# A minibinder for a bacterial pyrophosphokinase

An exposed β-strand edge poses a mixed chemical problem: its backbone offers hydrogen bonds, while the charged and nonpolar side chains around it must also be accommodated as water is displaced. The site here was such an edge, on bacterial 2-amino-4-hydroxy-6-hydroxymethyldihydropteridine pyrophosphokinase. All structures and binding effects described below were computed, not measured.

Target sequence: MVLGRTIYLSLGSNLGDRAADMRRAVEALGPAGVRVARQSSLYVTEPVDFPAQHWFLNCVLEAETNLMPRQLLHAVQEIERALGRKKMVRGGPRAIDIDILLYGSSVVRAAELEVPHPRMAERRFVLVPLAEIAPTLRHPILHQTIAELLAETPDRSRVRPWHEQSR

Starting binder, 82 residues: NSNEPQTIIEFLFEVFPKSKKPKKVAVYAVIDEEGKTPFILLADGKTGPIGRSKEKMSEKELRKRSKELLKKYFGAPVKSLN

Folding the sequences together gives this model.
């Protein structure tokens, strides 16, 4: 019997109603064959690639899937398209952006997909929410835990917990 | 089980059936970290393995093996795209 693979996804939005678009993306994953098991808090994060962008909301998901890597990539790209991703400048504003971080403990080398995500260890907006839900998970290439990667990352961009309402 | 580390390498091919348009096909070669039983499957999520090896193979050897298996599977000429 084939059991699902545990995967990790990074979600981000910096256009429009960011929290609503994040919720819609999470809701779309199940029907697409990606069952969300855990979700991190939302974080407000400083953009790193394109100056003068609005700040992002980001989170990380732990999920189960039976999709192979190519099918998984297609599924997340279809969700991005459906939620209004447009042809934009790389790194510019997005209604939703979904990155595949980890696919079990596997290393995937494909033309349109590298797993583990090649930039995850250099991105606090990935490492902070991932360390919230999976601090002891080991990176299959770097052989360090997520907590260790966060402690050592050269990224100094700001990442803060986000709350929908004031406490 | 699927808990063991694996390397999954994608090879891209174009298949030239005689009576049909050329067709792009992706193939996965799946390699265990400890294992020497690489297997090769279409990246369509529907087809099981189209071949296996009891020996470790280099990436170059796996690409060549994948091409041979695809030629056999489709009964048609095959060209590597990457």
């Amino acid at each position: 019997m084939v059991l699902g693979r545990t995967i990790y996804l990074s979600l981000g939005s910096n256009l429009g109603d960011r929290a609503a678009d994040m919720r819609r993306a999470v809701e779309a994953l199940g029907p697409a064959g990606v069952r969300v098991a855990r979700q991190s808090s939302l974080y407000v994060t400083e953009p790193v690639d394109f100056p003068a962008q609005h700040w992002f909301l980001n989170c990380v998901l732990e999920a189960e899937t039976n999709l192979m890597p190519r099918q998984l990539l297609h599924a997340v790209q279809e969700i991005e398209r459906a939620l209004g991703r447009k042809k934009m400048v790389r790194g510019g504003p997005r209604a939703i952006d979904i990155d595949i971080l980890l696919y079990g403990s596997s290393v995937v080398r494909a033309a349109e997909l590298e797993v583990p995500h090649p930039r995850m260890a250099e991105r606090r907006f990935v490492l902070v929410p991932l360390a919230e839900i999976a601090p002891t998970l080991r990176h299959p290439i770097l052989h360090q835990t997520i907590a260790e990667l966060l402690a050592e990352t050269p990224d100094r961009s700001r990442v803060r917990p986000w709350h929908e309402q004031s406490r | 089980n699927s808990n063991e580390p694996q390397t999954i390498i994608e090879f891209l091919f174009e298949v030239f059936p005689k009576s049909k348009k050329p067709k792009k096909v992706a193939v996965y070669a799946v390699i265990d970290e400890e294992g020497k039983t690489p297997f090769i499957l279409l990246a369509d999520g529907k087809t099981g393995p189209i071949g296996r090896s009891k020996e470790k193979m280099s990436e170059k050897e796996l690409r060549k093996r994948s091409k041979e298996l695809l030629k056999k599977y489709f009964g048609a000429p095959v060209k590597s795209l990457n």

In the starting model, the binder's first strand paired with the target backbone at Val107 and Arg109. Binder Glu10 and Glu59 formed salt bridges with target Arg70 and Arg109, respectively. Each variant was made from the running best and compared with it.

## 1. Q6E

Binder Gln6, in the loop before the first strand, hydrogen-bonded to target Arg5 and the Val107 backbone. With Q6E, predicted affinity rose, and the mutation was carried forward. Glu6 kept the backbone bond, formed a salt bridge with Arg5 and hydrogen-bonded to target Ser106. Binder Pro5 and Thr7 settled against Val107, although Asn3 lost a backbone bond to target Ser105. Adding charge at the same side-chain length probably suited the arginine.

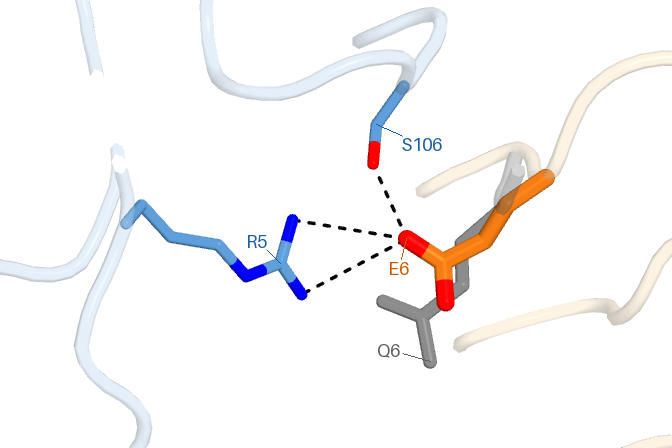
Q6E beside target Arg5 and Ser106, with the old side chain gray, the new one orange and target residues blue. In every panel, a dashed line is a polar contact in that particular model; the text goes by what most predictions agree on, which may be fewer bonds.

## 2. E6Q and T47P

E6Q reversed that change beside target Arg5 and Ser106, while T47P replaced a fourth-strand threonine with no stable target contact. Computed binding went down sharply, and neither was kept. Gln6 retained only its backbone bond, and Pro47 grazed target Met1. The lost salt bridge probably mattered, and proline may also have distorted the strand.

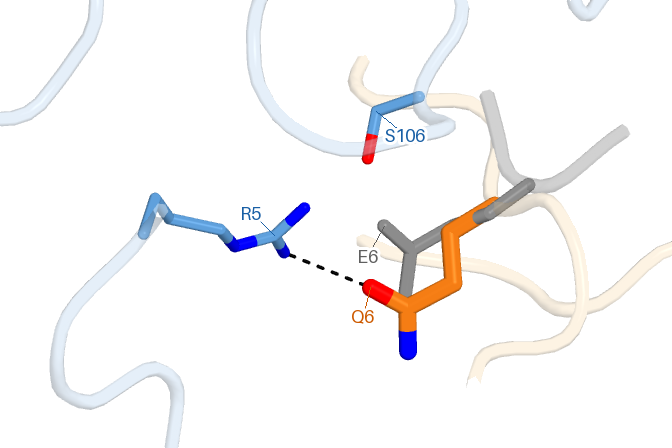
E6Q with target Arg5 and Ser106.

## 3. K46V

Lys46, in the binder's fourth strand, had no lasting partner on the target. K46V was predicted to be harmful and was dropped. Valine found no partner either, so the contacts did not explain the loss.

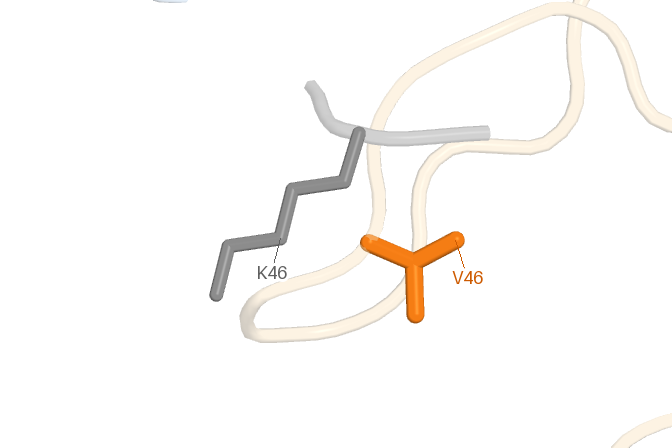
K46V, with no target residue close enough to draw.

## 4. E10H and P49Q

E10H replaced the first-strand glutamate that engaged target Arg70, Ala110 and the Arg109 backbone. P49Q replaced a fourth-strand proline resting on target Met1. Predicted affinity fell steeply, and the running best stood. The binder could not be placed reliably, so its new contacts were unknown. Losing the acid was a plausible cause, but either mutation could have contributed.

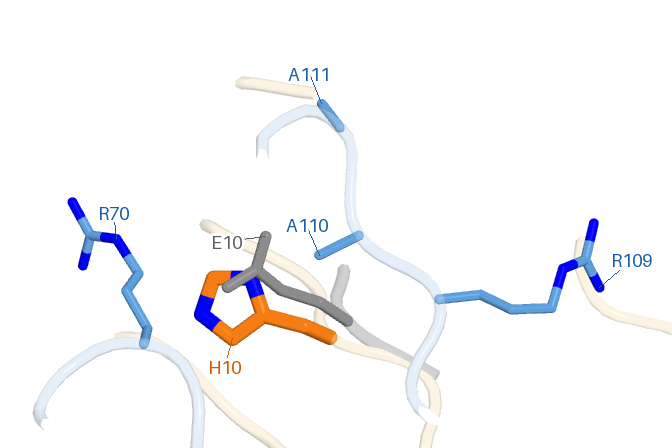
E10H with target Arg70, Arg109, Ala110 and Ala111.

## 5. S2D and S66A

S2D altered the binder's N-terminal loop and S66A its helix, at serines lacking steady target contacts. Computed binding went up, and both mutations joined the running best. Neither new residue engaged the target. An extra acid might complement the site's arginines from afar, and alanine generally favors helices, but neither effect was isolated.

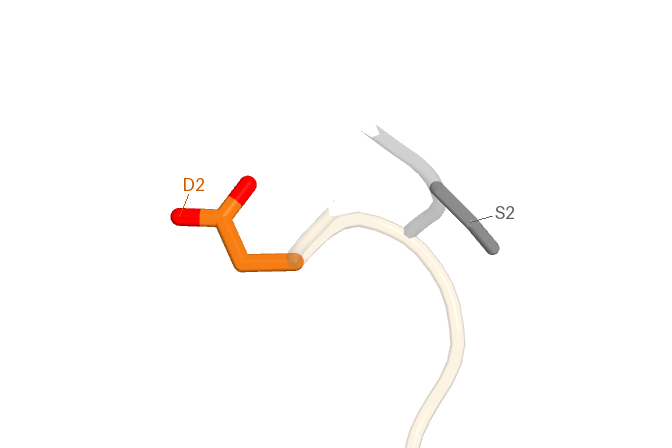
S2D, with the old binder laid onto the new pose and no target residue near enough to show.

## 6. K24E and K46V

This variant combined K24E, in the second strand, with K46V; neither lysine had a regular target partner. The pair was predicted to be harmful and was discarded. Glu24 did form a salt bridge with target Arg70. Since K46V had been unfavorable alone, it may have masked any benefit from that bridge.

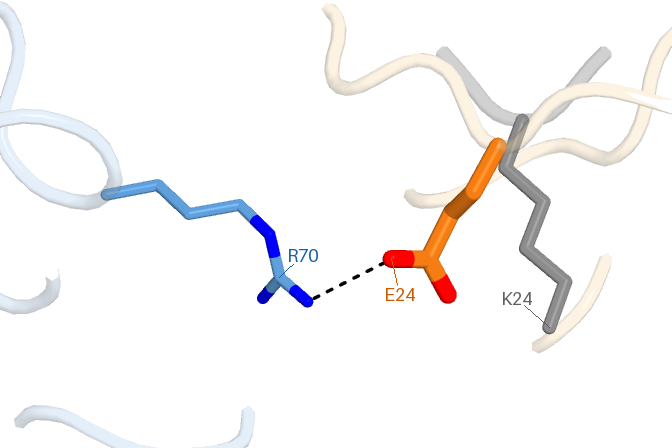
K24E with target Arg70.

## 7. P5T and S80D

P5T changed the loop proline lying against target Val107, and S80D a fifth-strand serine with no stable contact. Predicted affinity fell, so both were left behind. Thr5 only brushed target Ser105, Val107 and Pro140, and Asp80 stayed unengaged. Binder Glu4 gained a backbone bond to Ser105, but Glu6 lost its hydrogen bond to target Ser106. Proline's rigidity may have helped position the loop.

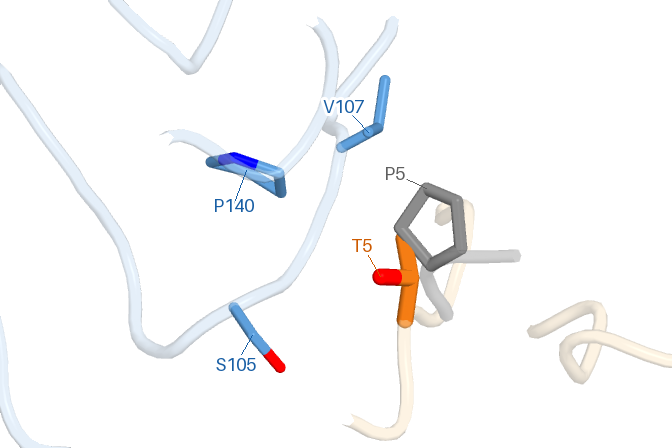
P5T with target Ser105, Val107 and Pro140.

## 8. E10D and T47M

E10D shortened the acid facing target Arg70, while T47M replaced a threonine lightly touching target Met68 and Gln71. The result was a large fall in predicted affinity, and neither mutation was retained. Asp10 preserved the salt bridge and the contact with target Ala110 but lost the backbone bond to Arg109. Met47 made no steady contact. Perhaps the shorter acid could not reach Arg70 without disturbing strand pairing, though T47M's share was unknown.

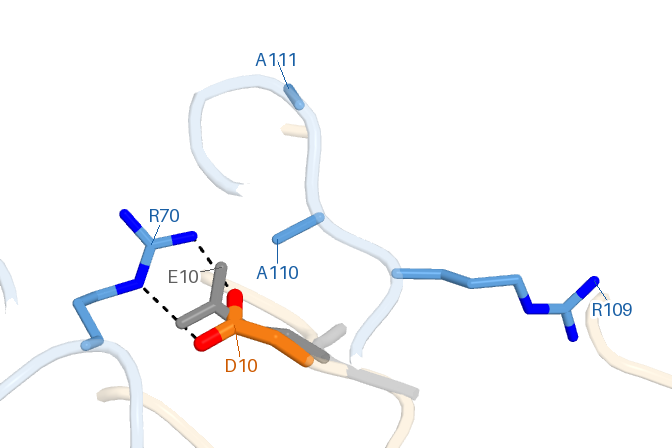
E10D with target Arg70, Arg109, Ala110 and Ala111.

## 9. N3E

Binder Asn3, in the N-terminal loop, skimmed target His143. Computed binding went down with N3E, which was not kept. Glu3 made the same faint contact, and binder Asp44 gained a backbone bond to target Gln71. Neither observation explained the decline, but extra negative charge in this loop was evidently not always favorable.

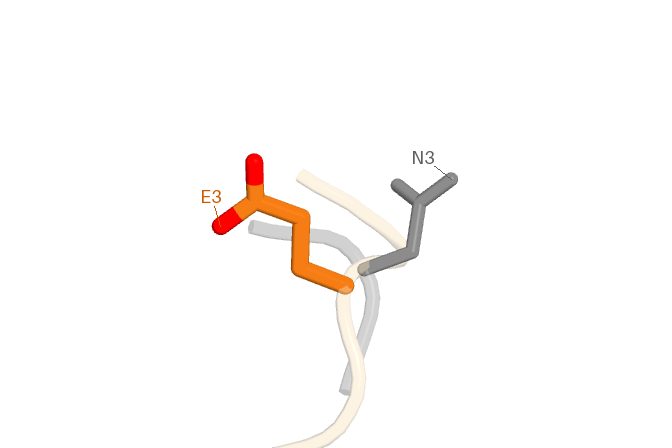
N3E, with no target residue within drawing distance.

## 10. Y28L and E59Q

Y28L removed a second-strand tyrosine that lay against target Met68 and Pro69 and hydrogen-bonded to the Arg70 backbone. E59Q neutralized the helix glutamate paired with target Arg109. Together they were predicted to be very harmful and were dropped. Leu28 scarcely reached Met68 and Pro69 and had no hydroxyl for the hydrogen bond, while Gln59 lost hold of Arg109. Either loss could have accounted for the result.

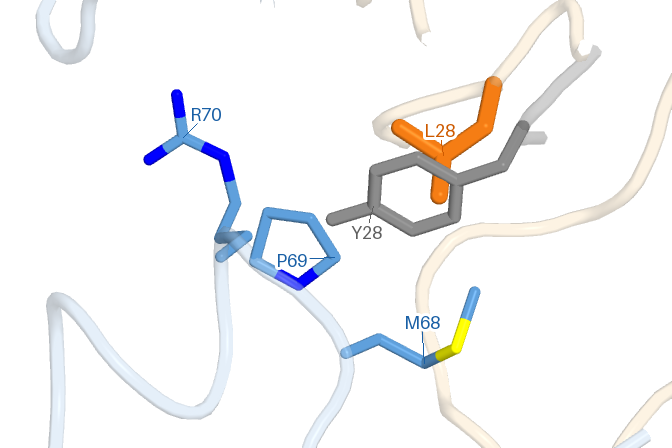
Y28L with target Met68, Pro69 and Arg70.

## 11. E6D and E59H

E6D and E59H changed the binder acids paired with target Arg5 and Arg109, respectively. Predicted affinity fell far below that of the running best, which stayed in place. Asp6 kept its salt bridge and hydrogen bonds but no longer nestled against target Ser106, and binder Pro5 came away from Val107. His59 had no steady partner. A looser loop, the missing Arg109 bridge or both were likely responsible.

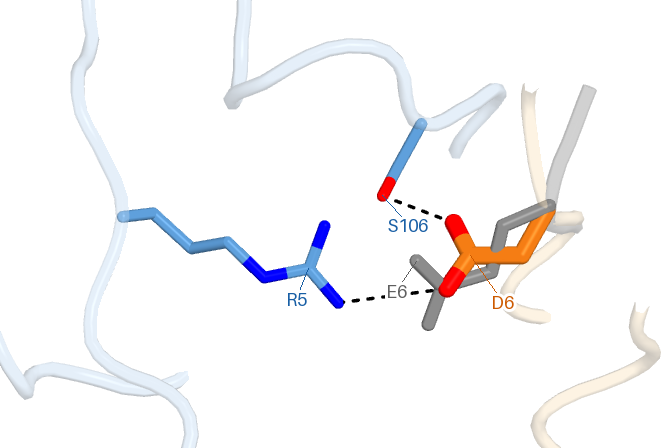
E6D with target Arg5 and Ser106.

## 12. E4S and P49V

E4S removed a loop acid without a stable target contact, and P49V replaced a proline that by then only grazed target Met1. Computed binding went down a long way, and the variant was set aside. Val49 sat more firmly against Met1, while Ser4 remained unengaged. These contacts offered no explanation for the loss.

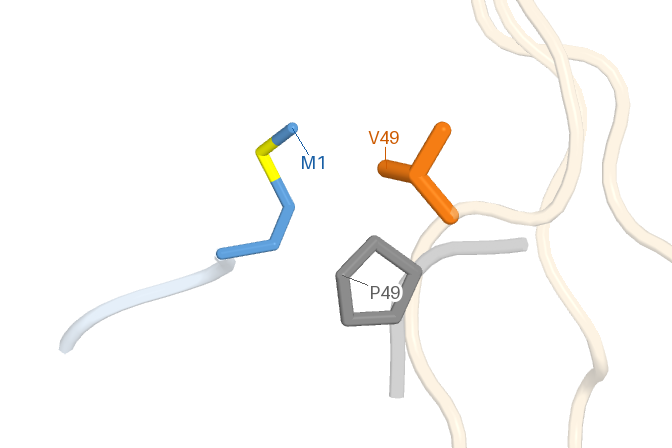
P49V with target Met1.

## 13. I9Y and E10Q

In the first strand, I9Y enlarged a residue just touching target Arg109, and E10Q neutralized the partner of target Arg70. Predicted affinity fell sharply; neither was adopted. Tyr9 leaned on Arg109. Gln10 kept the strand pairing and hydrogen-bonded to target Glu112 and the Arg70 backbone, but the salt bridge was gone. The added contacts may have been a poor substitute for charge, although tyrosine's bulk could also have hurt.

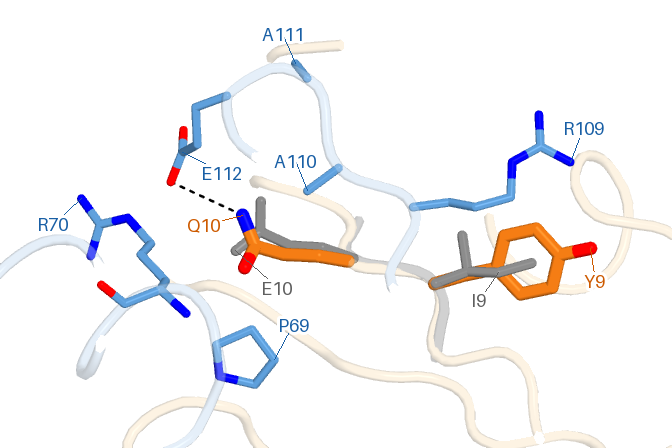
I9Y and E10Q with target residues including Arg70, Arg109, Ala110 and Glu112.

## 14. E6Q and T7I

E6Q again neutralized the partner of target Arg5, this time alongside T7I, at a first-strand threonine brushing target Val107 and Arg109. This combination was predicted to be strongly harmful and was not carried forward. Gln6 held Arg5 by a hydrogen bond in place of the salt bridge and lost target Ser106, while Ile7 touched as lightly as threonine had. Given the first variant's result, E6Q was the likelier cause.

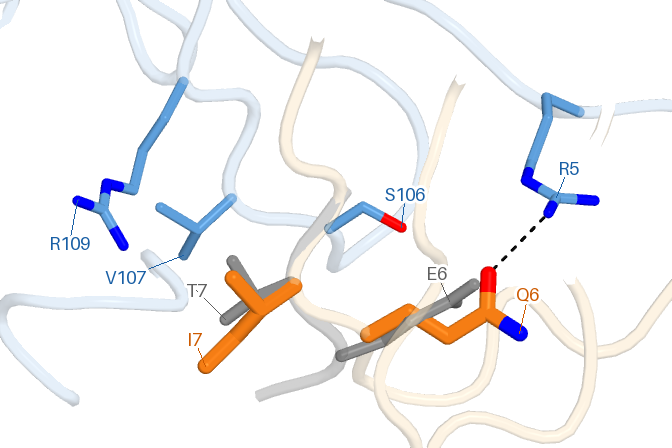
E6Q and T7I with target Arg5, Ser106, Val107 and Arg109.

## 15. E14K

E14K reversed the charge of a first-strand glutamate with no persistent target contact. Computed binding went down steeply, so Glu14 stayed. Lys14 also lacked a partner, and binder Asp44 gained a backbone bond to target Gln71. Direct contacts did not account for the drop; longer-range repulsion from the target's arginines was one possibility.

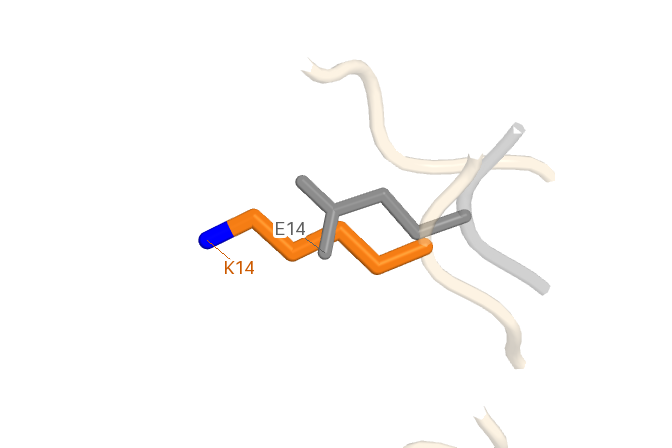
E14K, with no target residue close enough to appear.

## 16. T7I and P38K

T7I was tried again at the threonine skimming target Val107 and Arg109, now with P38K, at a third-strand proline lacking steady contacts. Predicted affinity rose, and both entered the running best. Ile7 made the same light contacts and Lys38 no stable ones, leaving the gain unexplained by contacts. Both replacements suit β-strands and might have steadied the binder's sheet, but neither could be credited alone.

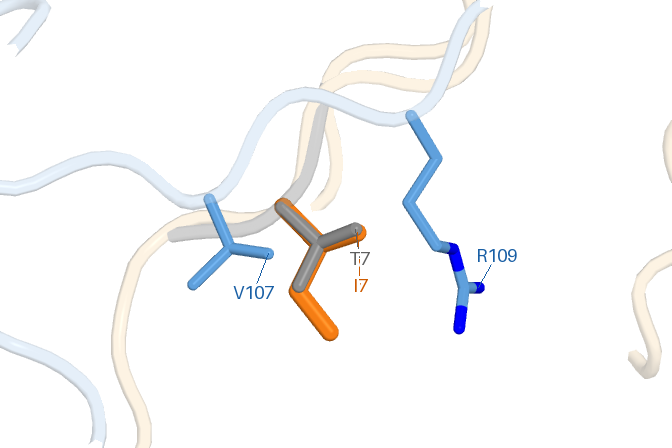
T7I with target Val107 and Arg109.

## 17. I8V and L12P

I8V trimmed a first-strand isoleucine seated against target Tyr103, Ser106 and Val108. Farther along, L12P replaced a leucine resting on target Arg70. Computed binding went down greatly, and both were rejected. Val8 kept its backbone bonds and the Val108 contact but lost Tyr103 and Ser106, and Pro12 lost Arg70. Reduced packing and a proline within the pairing strand were both plausible causes.

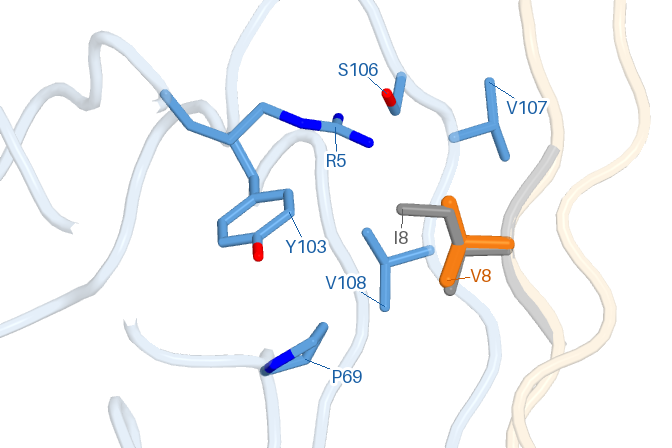
I8V with target residues including Tyr103, Ser106, Val107 and Val108.

## The best design and what the predictions favor

The best design overall was variant 16, carrying S2D, Q6E, T7I, P38K and S66A. Its computed binding was far above that of the start, and its interface was modelled with confidence.

Final sequence: NDNEPEIIIEFLFEVFPKSKKPKKVAVYAVIDEEGKTKFILLADGKTGPIGRSKEKMSEKELRKRAKELLKKYFGAPVKSLN

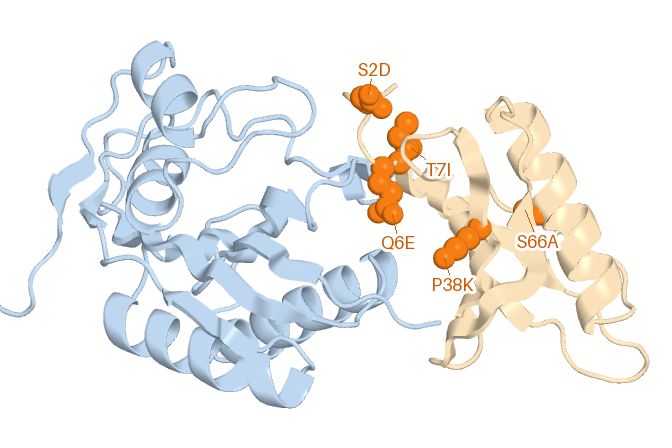
The whole final complex, with the target pale blue, the binder pale orange and side chains that differ from the start as orange spheres.

The predictions favored a binder whose backbone at positions 6, 8 and 10 paired with target Val107 and Arg109, supported by glutamates facing arginines: binder Glu6 with Arg5, Glu10 with Arg70 and Glu59 with Arg109. The evidence was cleanest for Glu6, since the others were changed only alongside a second mutation.

Around those charges, the favored design placed a rigid Pro5 against target Val107, a full-sized Ile8 against Tyr103 and Val108, and a nonpolar Leu12 along Arg70. Binder Tyr28 supplied both a ring for target Met68 and Pro69 and a hydrogen bond to the Arg70 backbone.

The predictions argued against variants that neutralized or shortened the interface glutamates, shrank the packing residues or introduced proline into strands. They also disfavored Glu3, Lys14 and Val46 in the binder, despite little or no target contact there. A new contact alone was no assurance of higher predicted affinity.